Interviewer: The target is the Type I restriction enzyme R protein N-terminal domain-containing protein, from Bacteria, and the binder is a minibinder of 64 residues.
Target sequence: MEIQKLNTDIPFDIIAQDKSGTTILLVEVKARHLAGKQHKDWFIEKVKSYLQAANTEIPFAMLVDFEDIQIFRCDGTDLSEPVSYIKTAPVLSHYETRYGEIRIFHHYLEGLVEAWLSDLAYHWKSQTPPASQQLAEVGLLQQIEDGTTYSGIALSGETVY
Starting binder, the first template: MIKKLLEVYKEFKKRFSDENIKKYLKKNYPDESPETQEEYLKEAKQQFLNEMKLPFKIVIEKEQ

In silico complex, binder last:
Amino acid sequence: MEIQKLNTDIPFDIIAQDKSGTTILLVEVKARHLAGKQHKDWFIEKVKSYLQAANTEIPFAMLVDFEDIQIFRCDGTDLSEPVSYIKTAPVLSHYETRYGEIRIFHHYLEGLVEAWLSDLAYHWKSQTPPASQQLAEVGLLQQIEDGTTYSGIALSGETVY
Amino acid sequence: MIKKLLEVYKEFKKRFSDENIKKYLKKNYPDESPETQEEYLKEAKQQFLNEMKLPFKIVIEKEQ
């Protein structure tokens, strides 16, 4: 198997890798309340298109908005209904106590999600970060632990100018 | 590595620039008054600063 370059146009806000350096989670963050099934369907198609174009298999995908964290299991390049729904506020308020009281712009929402995923990976704030049980139930926690997370700057693999 | 850290710093500087924040605000809050968009600029800049204080950024840069 060829080592996939992390830096080649990964069109997601955050990724997580397991302890072996294998990408196991693709994350998209939307700083808004996503209403209706249309946004879920858009995200599903985005993930499918990426997995097919990159000729790769990644077991999980996650869509985060102000209200919900939706976790999808990918079967090959296919995915359908979320395997878990987690409320965003109880999770992110652990890292920003004013969550729900202040306006949060996209970059900060992305940063709070990354803070949560990093806490799941190496426990920089909590031994049992929010939603650990729900992630364990779908098999995601076990793959995140002892891994790494990357966002924006770290995912920029294009020639910088 | 030092050059890896410089690349991370350079990208952070781009994300924090008034120009990029204003572009984001025009795209996502186009109907707000100029006075409100100026308030949002201040809020967004504070949020970028708050993000830099999160300890997980140090671990991300350890790949250097």
């Amino acid at each position: 198997m060829e080592i996939q370059k992390l830096n080649t146009d990964i069109p997601f806000d955050i990724i997580a890798q397991d302890k072996s350096g294998t990408t196991i989670l693709l994350v998209e963050v939307k700083a808004r309340h996503l209403a209706g099934k249309q946004h879920k369907d858009w995200f599903i198609e985005k993930v499918k298109s990426y997995l097919q174009a990159a000729n790769t298999e990644i077991p999980f995908a996650m869509l985060v908005d102000f209200e919900d964290i939706q976790i999808f299991r990918c079967d090959g390049t296919d995915l359908s209904e979320p395997v878990s729904y987690i409320k965003t506020a109880p999770v992110l308020s652990h890292y920003e106590t004013r969550y729900g009281e202040i306006r949060i712009f996209h970059h900060y929402l992305e940063g709070l999600v990354e803070a949560w995923l990093s806490d799941l990976a190496y426990h920089w704030k909590s031994q049992t970060p929010p939603a650990s049980q729900q992630l364990a139930e779908v098999g995601l926690l076990q793959q995140i632990e002892d891994g790494t997370t990357y966002s924006g700057i770290a995912l920029s693999g294009e020639t910088v100018y | 590595m030092i050059k890896k850290l410089l690349e991370v710093y350079k990208e952070f500087k781009k994300r924090f620039s008034d120009e990029n924040i204003k572009k984001y605000l025009k795209k996502n809050y186009p109907d707000e008054s100029p006075e409100t968009q100026e308030e949002y600029l201040k809020e967004a800049k504070q949020q970028f600063l708050n993000e830099m204080k999160l300890p997980f950024k140090i671990v991300i840069e350890k790949e250097q």
The structures and binding effects discussed here are all computer predictions, and nothing has been measured. The first mutant carries one mutation, L25->K, on the binder's helix 2. How does it do?

Designer: It is a poorer predicted binder, so the template stays. In the template, L25 rests against the target's F105. The model finds no placement of the mutant it can trust, so there are no new contacts to read. A likely reason is that charged lysine suits an aromatic neighbor less well than greasy leucine.

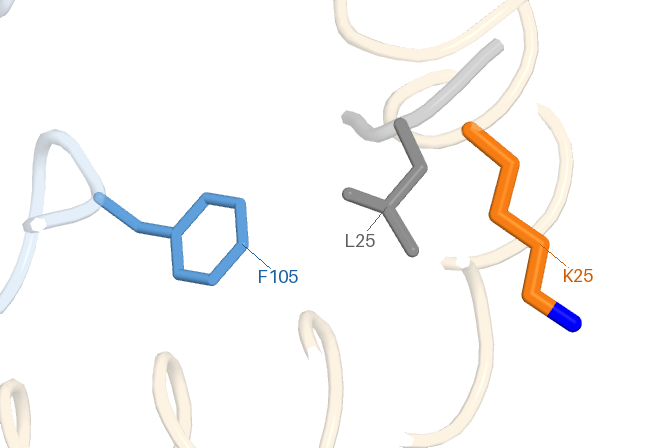
Close-up of L25->K near the target's F105, with the old side chain gray, the new one orange and the target blue. Throughout, dashed lines are the polar contacts of just the one model drawn; the text follows the consensus of the predictions, so the two can differ.

Interviewer: The next mutant has four mutations: R15->E on helix 1, and N50->G, E51->S and K57->E on helix 3. What happens?

Designer: Together they are predicted to be harmful, and the template is kept. R15 and K57 form salt bridges with the target's E110 and E114, while N50 and E51 lie against its Y108, E51 also reaching G111. Again no reliable placement emerges. Two positive charges facing acids have become negative, so repulsion is a reasonable suspect, though the four can't be separated.

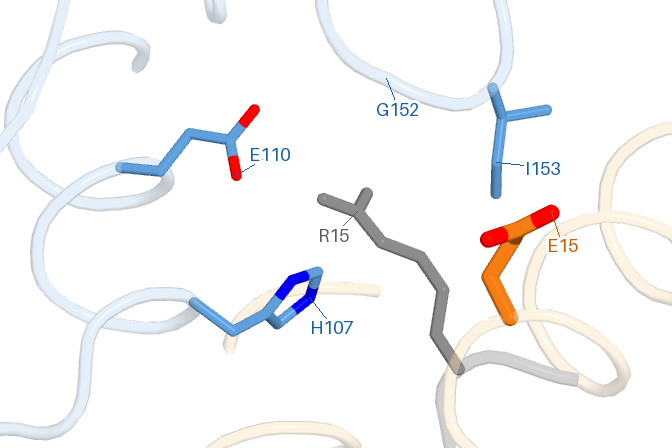
Close-up of R15->E near the target's H107, E110, G152 and I153.

Interviewer: Now L25->A on helix 2, together with E63->L near the end of helix 3.

Designer: This pair comes out far behind in the prediction, and the template doesn't change. L25 is the residue that covers the target's F105; E63 has no lasting contact. The mutant can't be placed with confidence. Alanine is much smaller than leucine and probably covers F105 poorly, but E63->L may share the blame.

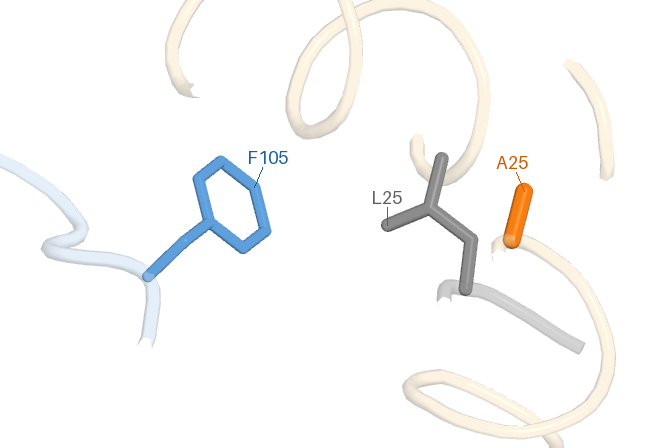
Close-up of L25->A near the target's F105.

Interviewer: Next, E7->N, F12->E and R15->Q on helix 1, plus K57->T on helix 3?

Designer: The mutant is predicted to bind more weakly than the template, which stays in place. F12 sits against the target's I153, R15 and K57 pair with its E110 and E114, and E7 touches nothing steadily. No dependable new contacts can be read. Q and T carry no charge, so both salt bridges are presumably lost, and F12->E puts a charge where a greasy ring was. Which matters most is unknown.

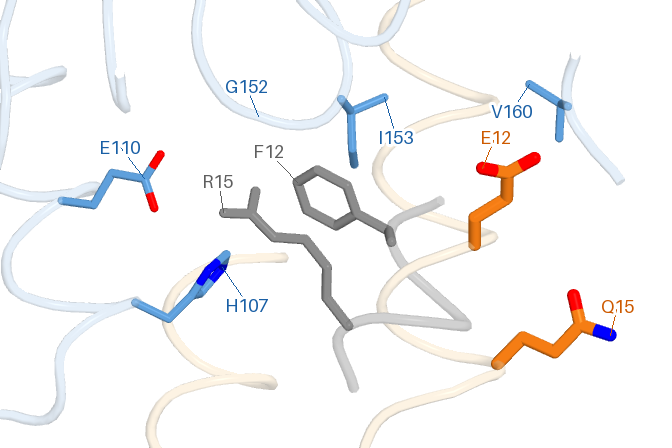
Close-up of R15->Q and F12->E near the target's H107, E110, G152, I153 and V160.

Interviewer: And E7->K and R15->S on helix 1, Y29->R in the loop after helix 2, and E43->Y on helix 3?

Designer: That combination is predicted to be strongly deleterious, so the template holds. Y29 packs against the target's F105. E43 does too, and it also pairs with the target's R103. R15 has its bridge to E110, and E7 has no steady partner. The model gives no trustworthy arrangement for the mutant. Two salt bridges probably go at once, but no single mutation can be blamed.

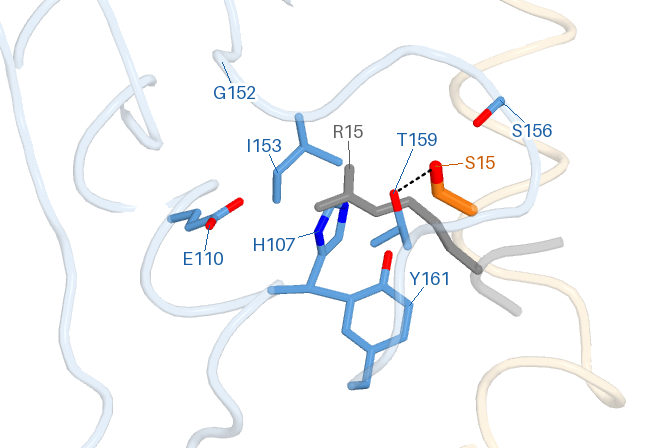
Close-up of R15->S near the target's H107, E110, G152, I153, S156, T159 and Y161.

Interviewer: A single mutation now: I58->M, on helix 3.

Designer: It is predicted to be neutral, and the template is retained. I58 has no steady contact. In the mutant the whole binder shifts: M58 packs on the target's W124, and its backbone hydrogen-bonds to Y122. Elsewhere the binder's Y24 gains Y161 and its K62 gains Y122. The contacts don't explain why these additions bring no predicted benefit.

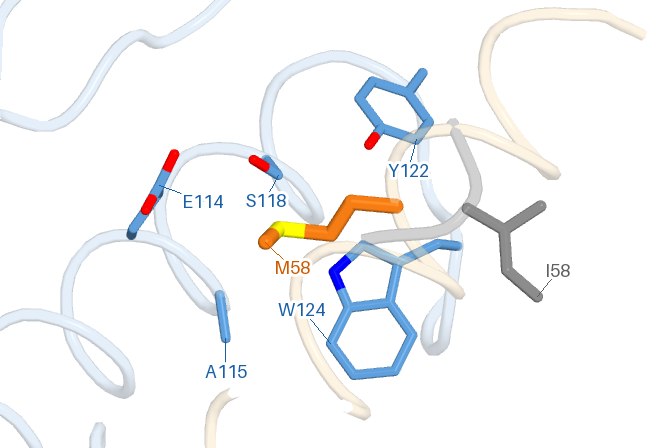
Close-up of I58->M near the target's E114, A115, S118, Y122 and W124.

Interviewer: What about E7->T, on helix 1?

Designer: Predicted binding stays about level, and the template is unchanged. Neither E7 nor T7 makes a lasting contact with the target, although the binder's position shifts a little. A residue off the interface probably has little direct say in binding.

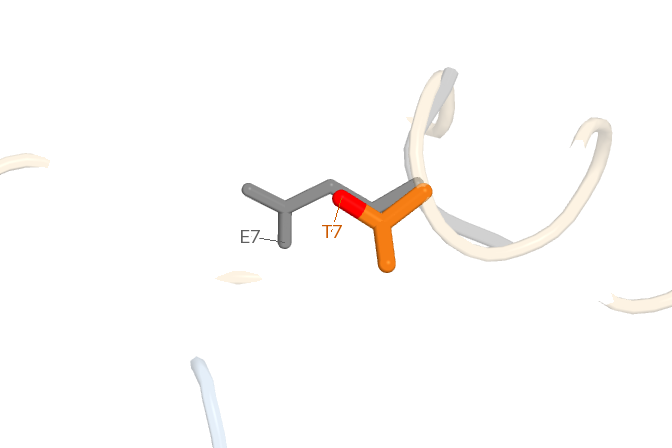
Close-up of E7->T, with no target residue near enough to be drawn.

Interviewer: Next is Q47->R, on helix 3.

Designer: This mutant is a poorer predicted binder, and the template remains. The Q47 side chain hydrogen-bonds to the backbone of the target's R103 and F105 and packs on Y108. With arginine, no confident placement is found. Arginine is larger and positively charged, and it would sit close to the target's own R103, so crowding or repulsion is plausible.

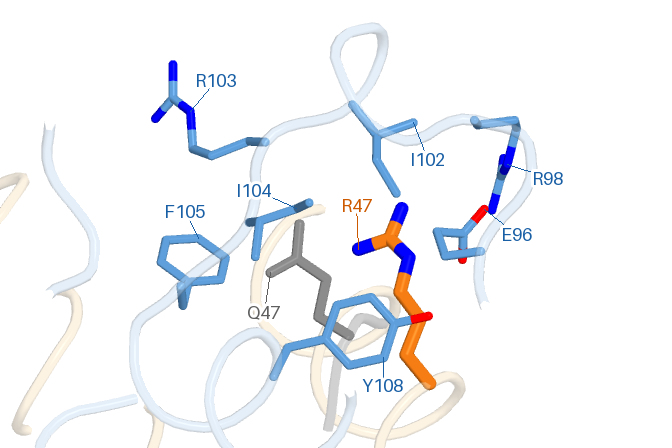
Close-up of Q47->R near the target's E96, R98, I102, R103, I104, F105 and Y108.

Interviewer: F48->L, also on helix 3?

Designer: The mutant comes out ahead in the prediction and becomes the new template. F48 packs on the target's H107, whereas L48 only grazes it. The binder shifts, though, and helix 1 gains: V8 meets the target's I3, while R15 packs on G152 and hydrogen-bonds to the backbone of V160. Perhaps the smaller side chain lets the binder settle closer there.

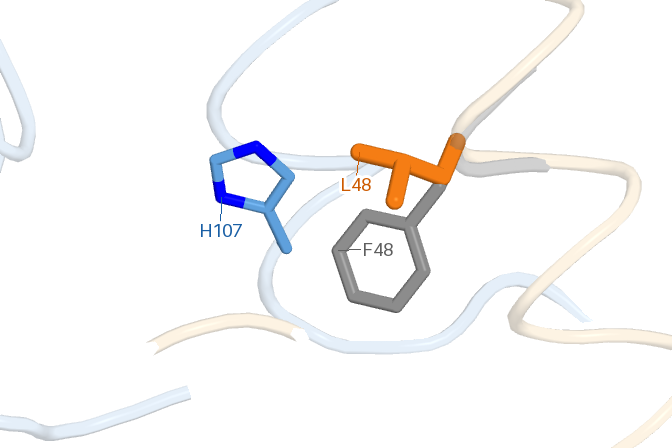
Close-up of F48->L near the target's H107.

Interviewer: On that new template, P55->K and K57->R, both on helix 3.

Designer: The pair is predicted to bind far more tightly, and it is carried forward. Before, P55 packs on the target's W124 and K57 hardly reaches E114. After, K55 forms a salt bridge with E114 and R57 takes over the packing on W124, despite lying near the like-charged K125. The binder shifts again: A44 gains Y161, Q47 gains F105 and I58 gains A115, while R15 loses G152 and V160 and F16 loses H107. A positive charge matched to E114 probably helps, but the two mutations aren't tested apart.

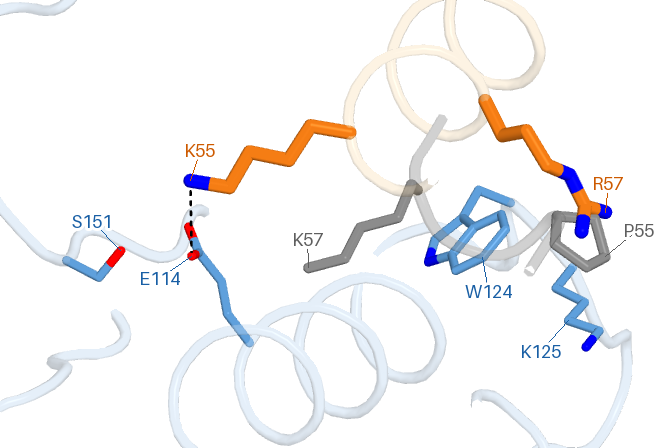
Close-up of K57->R and P55->K near the target's E114, W124, K125 and S151.

Interviewer: Then Y24->W, on helix 2.

Designer: It is predicted to be harmless but no improvement, so the template stays. Y24 packs on the target's F105, H106 and Y161, and its side chain hydrogen-bonds to the backbone of H106. W24 loses that bond but keeps F105 and Y161 and adds H107. Nearby, R15 gains I153 and Q47 loses F105. The larger aromatic surface may make up for the lost hydrogen bond.

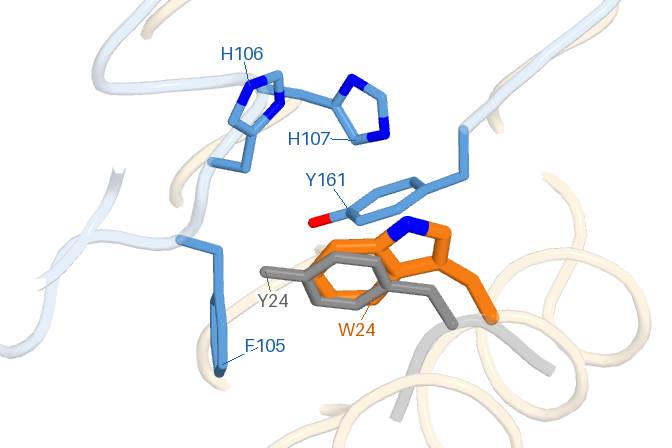
Close-up of Y24->W near the target's F105, H106, H107 and Y161.

Interviewer: Four on helix 3: Y40->N, E51->V, E61->D and K62->E?

Designer: This mutant falls far behind in the prediction, and the template is kept. N40 keeps a hydrogen bond to the target's R103 and the contact with F105, but loses the packing on R103. V51 drops G111, picks up H107 and keeps Y108. D61 moves from W124 to Y122, and E62 loses Y122 altogether. E43 also loses its salt bridge to R103, though E32 gains one. Lost packing around the target's aromatic residues is a likely factor; the share of each mutation is unknown.

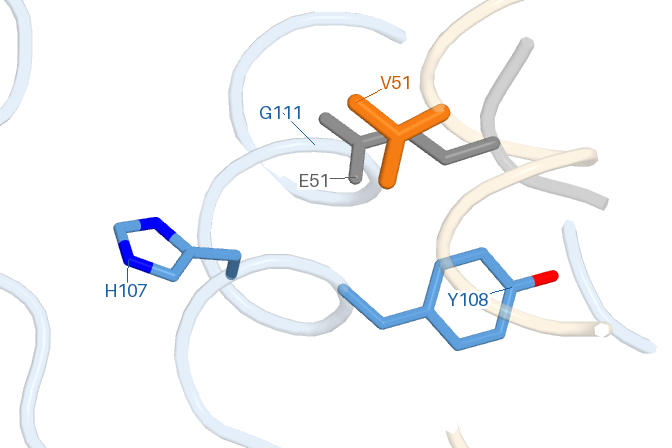
Close-up of E51->V near the target's H107, Y108 and G111.

Interviewer: Another four on helix 3: E43->R, E51->A, I58->L and K62->A.

Designer: They are predicted to be deleterious as a set, and the template doesn't move. E43 pairs with the target's R103; R43 can't, and merely brushes F105. A51 keeps Y108 but loses G111. L58 actually gains contacts, with E114, S118 and a backbone hydrogen bond to Y122, and A62 still packs on Y122. Putting one arginine near another looks like the clearest liability, but that is an inference from a mixed set.

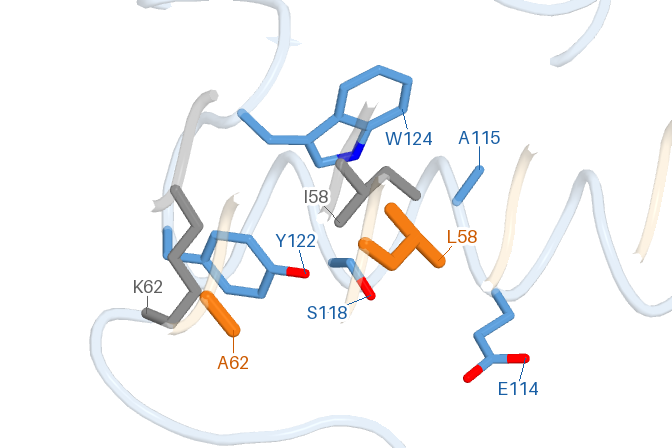
Close-up of I58->L and K62->A near the target's E114, A115, S118, Y122 and W124.

Interviewer: Next, R15->L on helix 1, Y24->W on helix 2, and A44->I and I58->M on helix 3?

Designer: Together they make a better predicted binder, which becomes the template. R15 only skims the target here, while L15 packs on H107 and its backbone hydrogen-bonds to Y161. W24 gives up H106 but adds V160 to F105 and Y161. I44 keeps A44's contacts with F105 and Y161 using a bigger greasy side chain. M58 packs on A115 and W124, with a backbone hydrogen bond to Y122. Some contacts vanish, including L25's with F105. More greasy surface near Y161 may help. Y24->W and I58->M were each neutral alone on earlier templates, but that doesn't prove which mutation matters here.

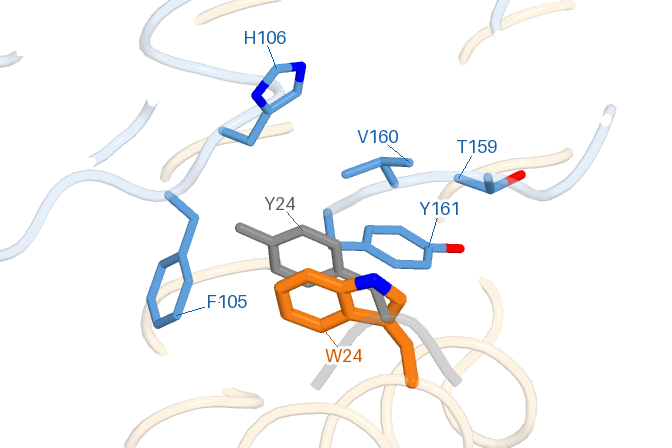
Close-up of Y24->W near the target's F105, H106, T159, V160 and Y161.

Interviewer: With that as the template, K27->E on helix 2 and Q47->F on helix 3.

Designer: The prediction puts this mutant behind, so the template stands. K27 has a salt bridge with the target's E158, and E27 has no steady contact. F47 packs broadly, on I102, R103, I104, F105 and Y108, but gives up Q47's hydrogen bonds to the backbone of R103 and F105. Lost polar pairing probably outweighs the extra packing, though the two mutations can't be told apart.

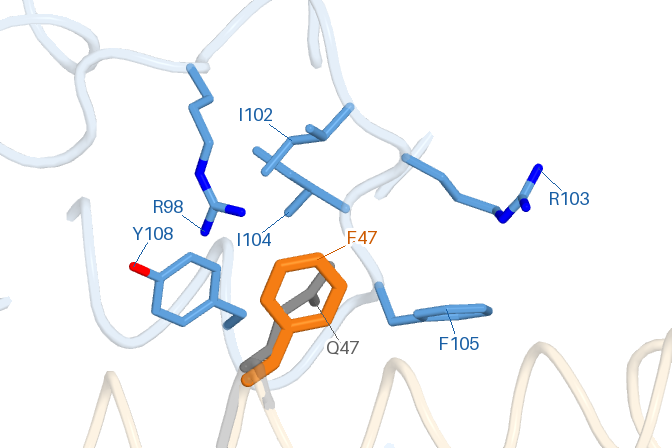
Close-up of Q47->F near the target's R98, I102, R103, I104, F105 and Y108.

Interviewer: I44->Y, N50->H, E51->Y and L54->Y, all on helix 3?

Designer: As a group they are predicted to weaken binding, and the template is retained. Y44 and H50 keep the old contacts. Y51 loses its hydrogen bond to the target's H107 and its packing on Y108, but gains I153 and hydrogen bonds to E114 and S151. Y54 stays on W124 and adds a hydrogen bond to the backbone of Y95. Away from these sites, W24 loses V160 and L48 loses Y161. The contacts alone don't account for the result; fitting in three bulky tyrosines may carry a cost they don't show.

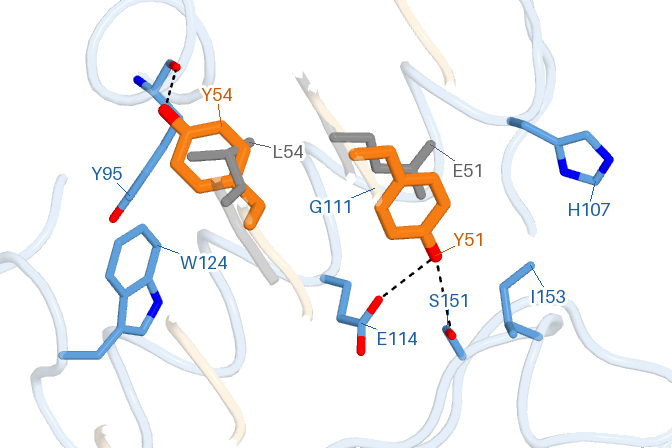
Close-up of E51->Y and L54->Y near the target's Y95, H107, G111, E114, W124, S151 and I153.

Interviewer: Y40->W with E43->L, on helix 3.

Designer: This one is predicted to be neutral, leaving the template as it is. W40 packs on the target's R103 and F105 just as Y40 does. L43 trades the salt bridge with R103 for packing on R103 and F105. The new greasy contact may roughly offset the lost charge pair.

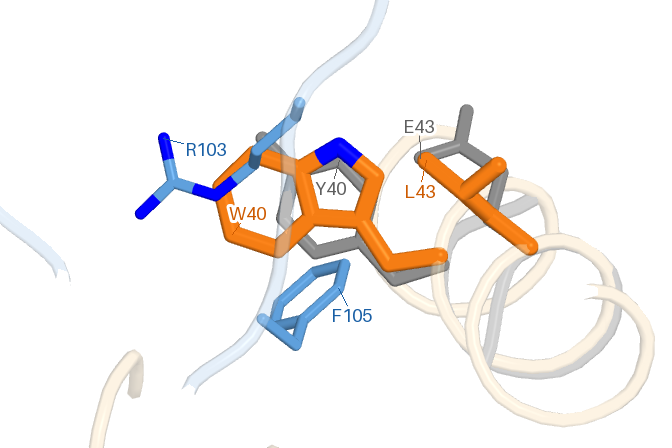
Close-up of Y40->W and E43->L near the target's R103 and F105.

Interviewer: And I21->V, on helix 2?

Designer: No real change is predicted, and the template is kept. Both side chains pack on the target's Y161, and K55 gains a hydrogen bond to S151. Valine is only slightly smaller than isoleucine, which fits the flat result.

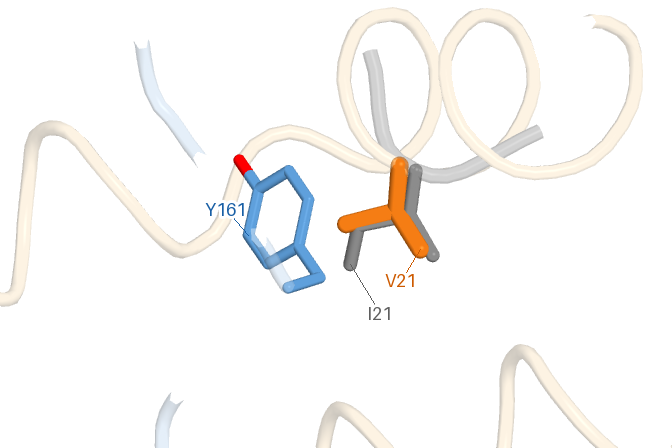
Close-up of I21->V near the target's Y161.

Interviewer: K3->E and E11->I on helix 1, with Q47->N and R57->K on helix 3.

Designer: The set comes out level with the template, which isn't replaced. Positions 3 and 11 touch nothing steadily before or after. N47 keeps Q47's hydrogen bonds to the backbone of the target's R103 and F105 and its packing on Y108, and K57 still packs on W124. Similar chemistry at the contacting sites probably explains the tie.

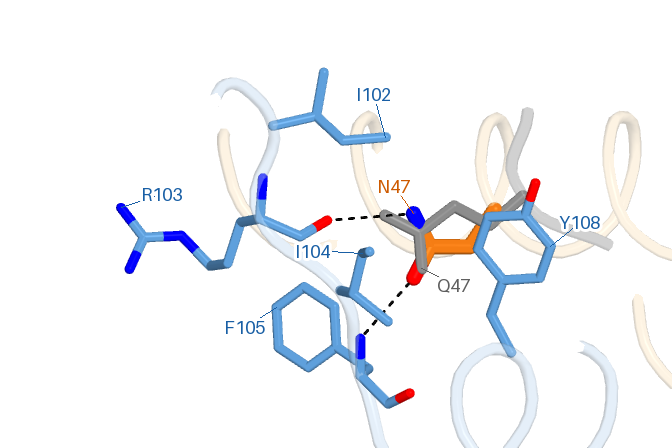
Close-up of Q47->N near the target's I102, R103, I104, F105 and Y108.

Interviewer: Which design is best overall?

Designer: The mutant that brings in R15->L, Y24->W, A44->I and I58->M, on top of F48->L, P55->K and K57->R. It is predicted to bind far more tightly than the starting design, and its modelled interface is confident.
Best design: MIKKLLEVYKEFKKLFSDENIKKWLKKNYPDESPETQEEYLKEIKQQLLNEMKLKFRMVIEKEQ

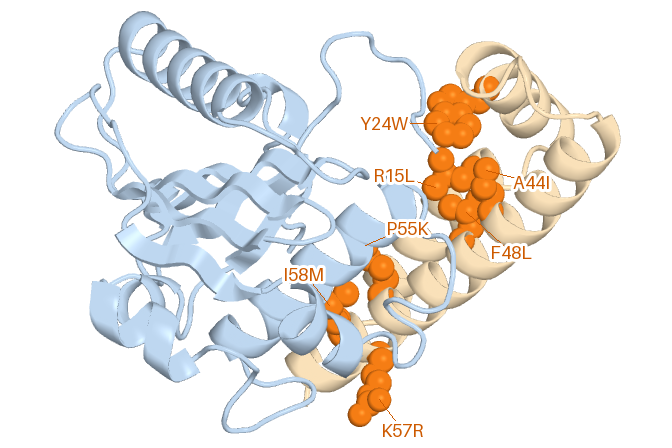
The whole final complex, target pale blue and binder pale orange, with the side chains that differ from the start as orange spheres.

Interviewer: So what does this target want from a binder?

Designer: The predictions favor greasy and aromatic side chains around the target's F105 and Y161: I21 or V21, W24, Y29, Y40 or W40, and I44. L48 is favored over phenylalanine, and L15 sits well by H107 in the best design, though it was only tested in a group. L25 seems to matter early on, yet its contact is gone from the final interface.

Position 47 wants a modest polar side chain that can hydrogen-bond to the backbone of R103 and F105. Glutamine and asparagine both fit; arginine is disfavored, and phenylalanine fares poorly alongside K27->E.

Charges should complement the target: K55 facing E114, K27 facing E158, and E43 facing R103. That last pair looks replaceable by leucine, at least alongside W40. By W124, L54, M58, E61 and a long, positively charged residue at 57 do well.

The things to avoid are like charges facing each other and the loss of packing on aromatic residues. E51 deserves caution too, since every mutant that changes it is predicted to be worse, though always with other mutations present.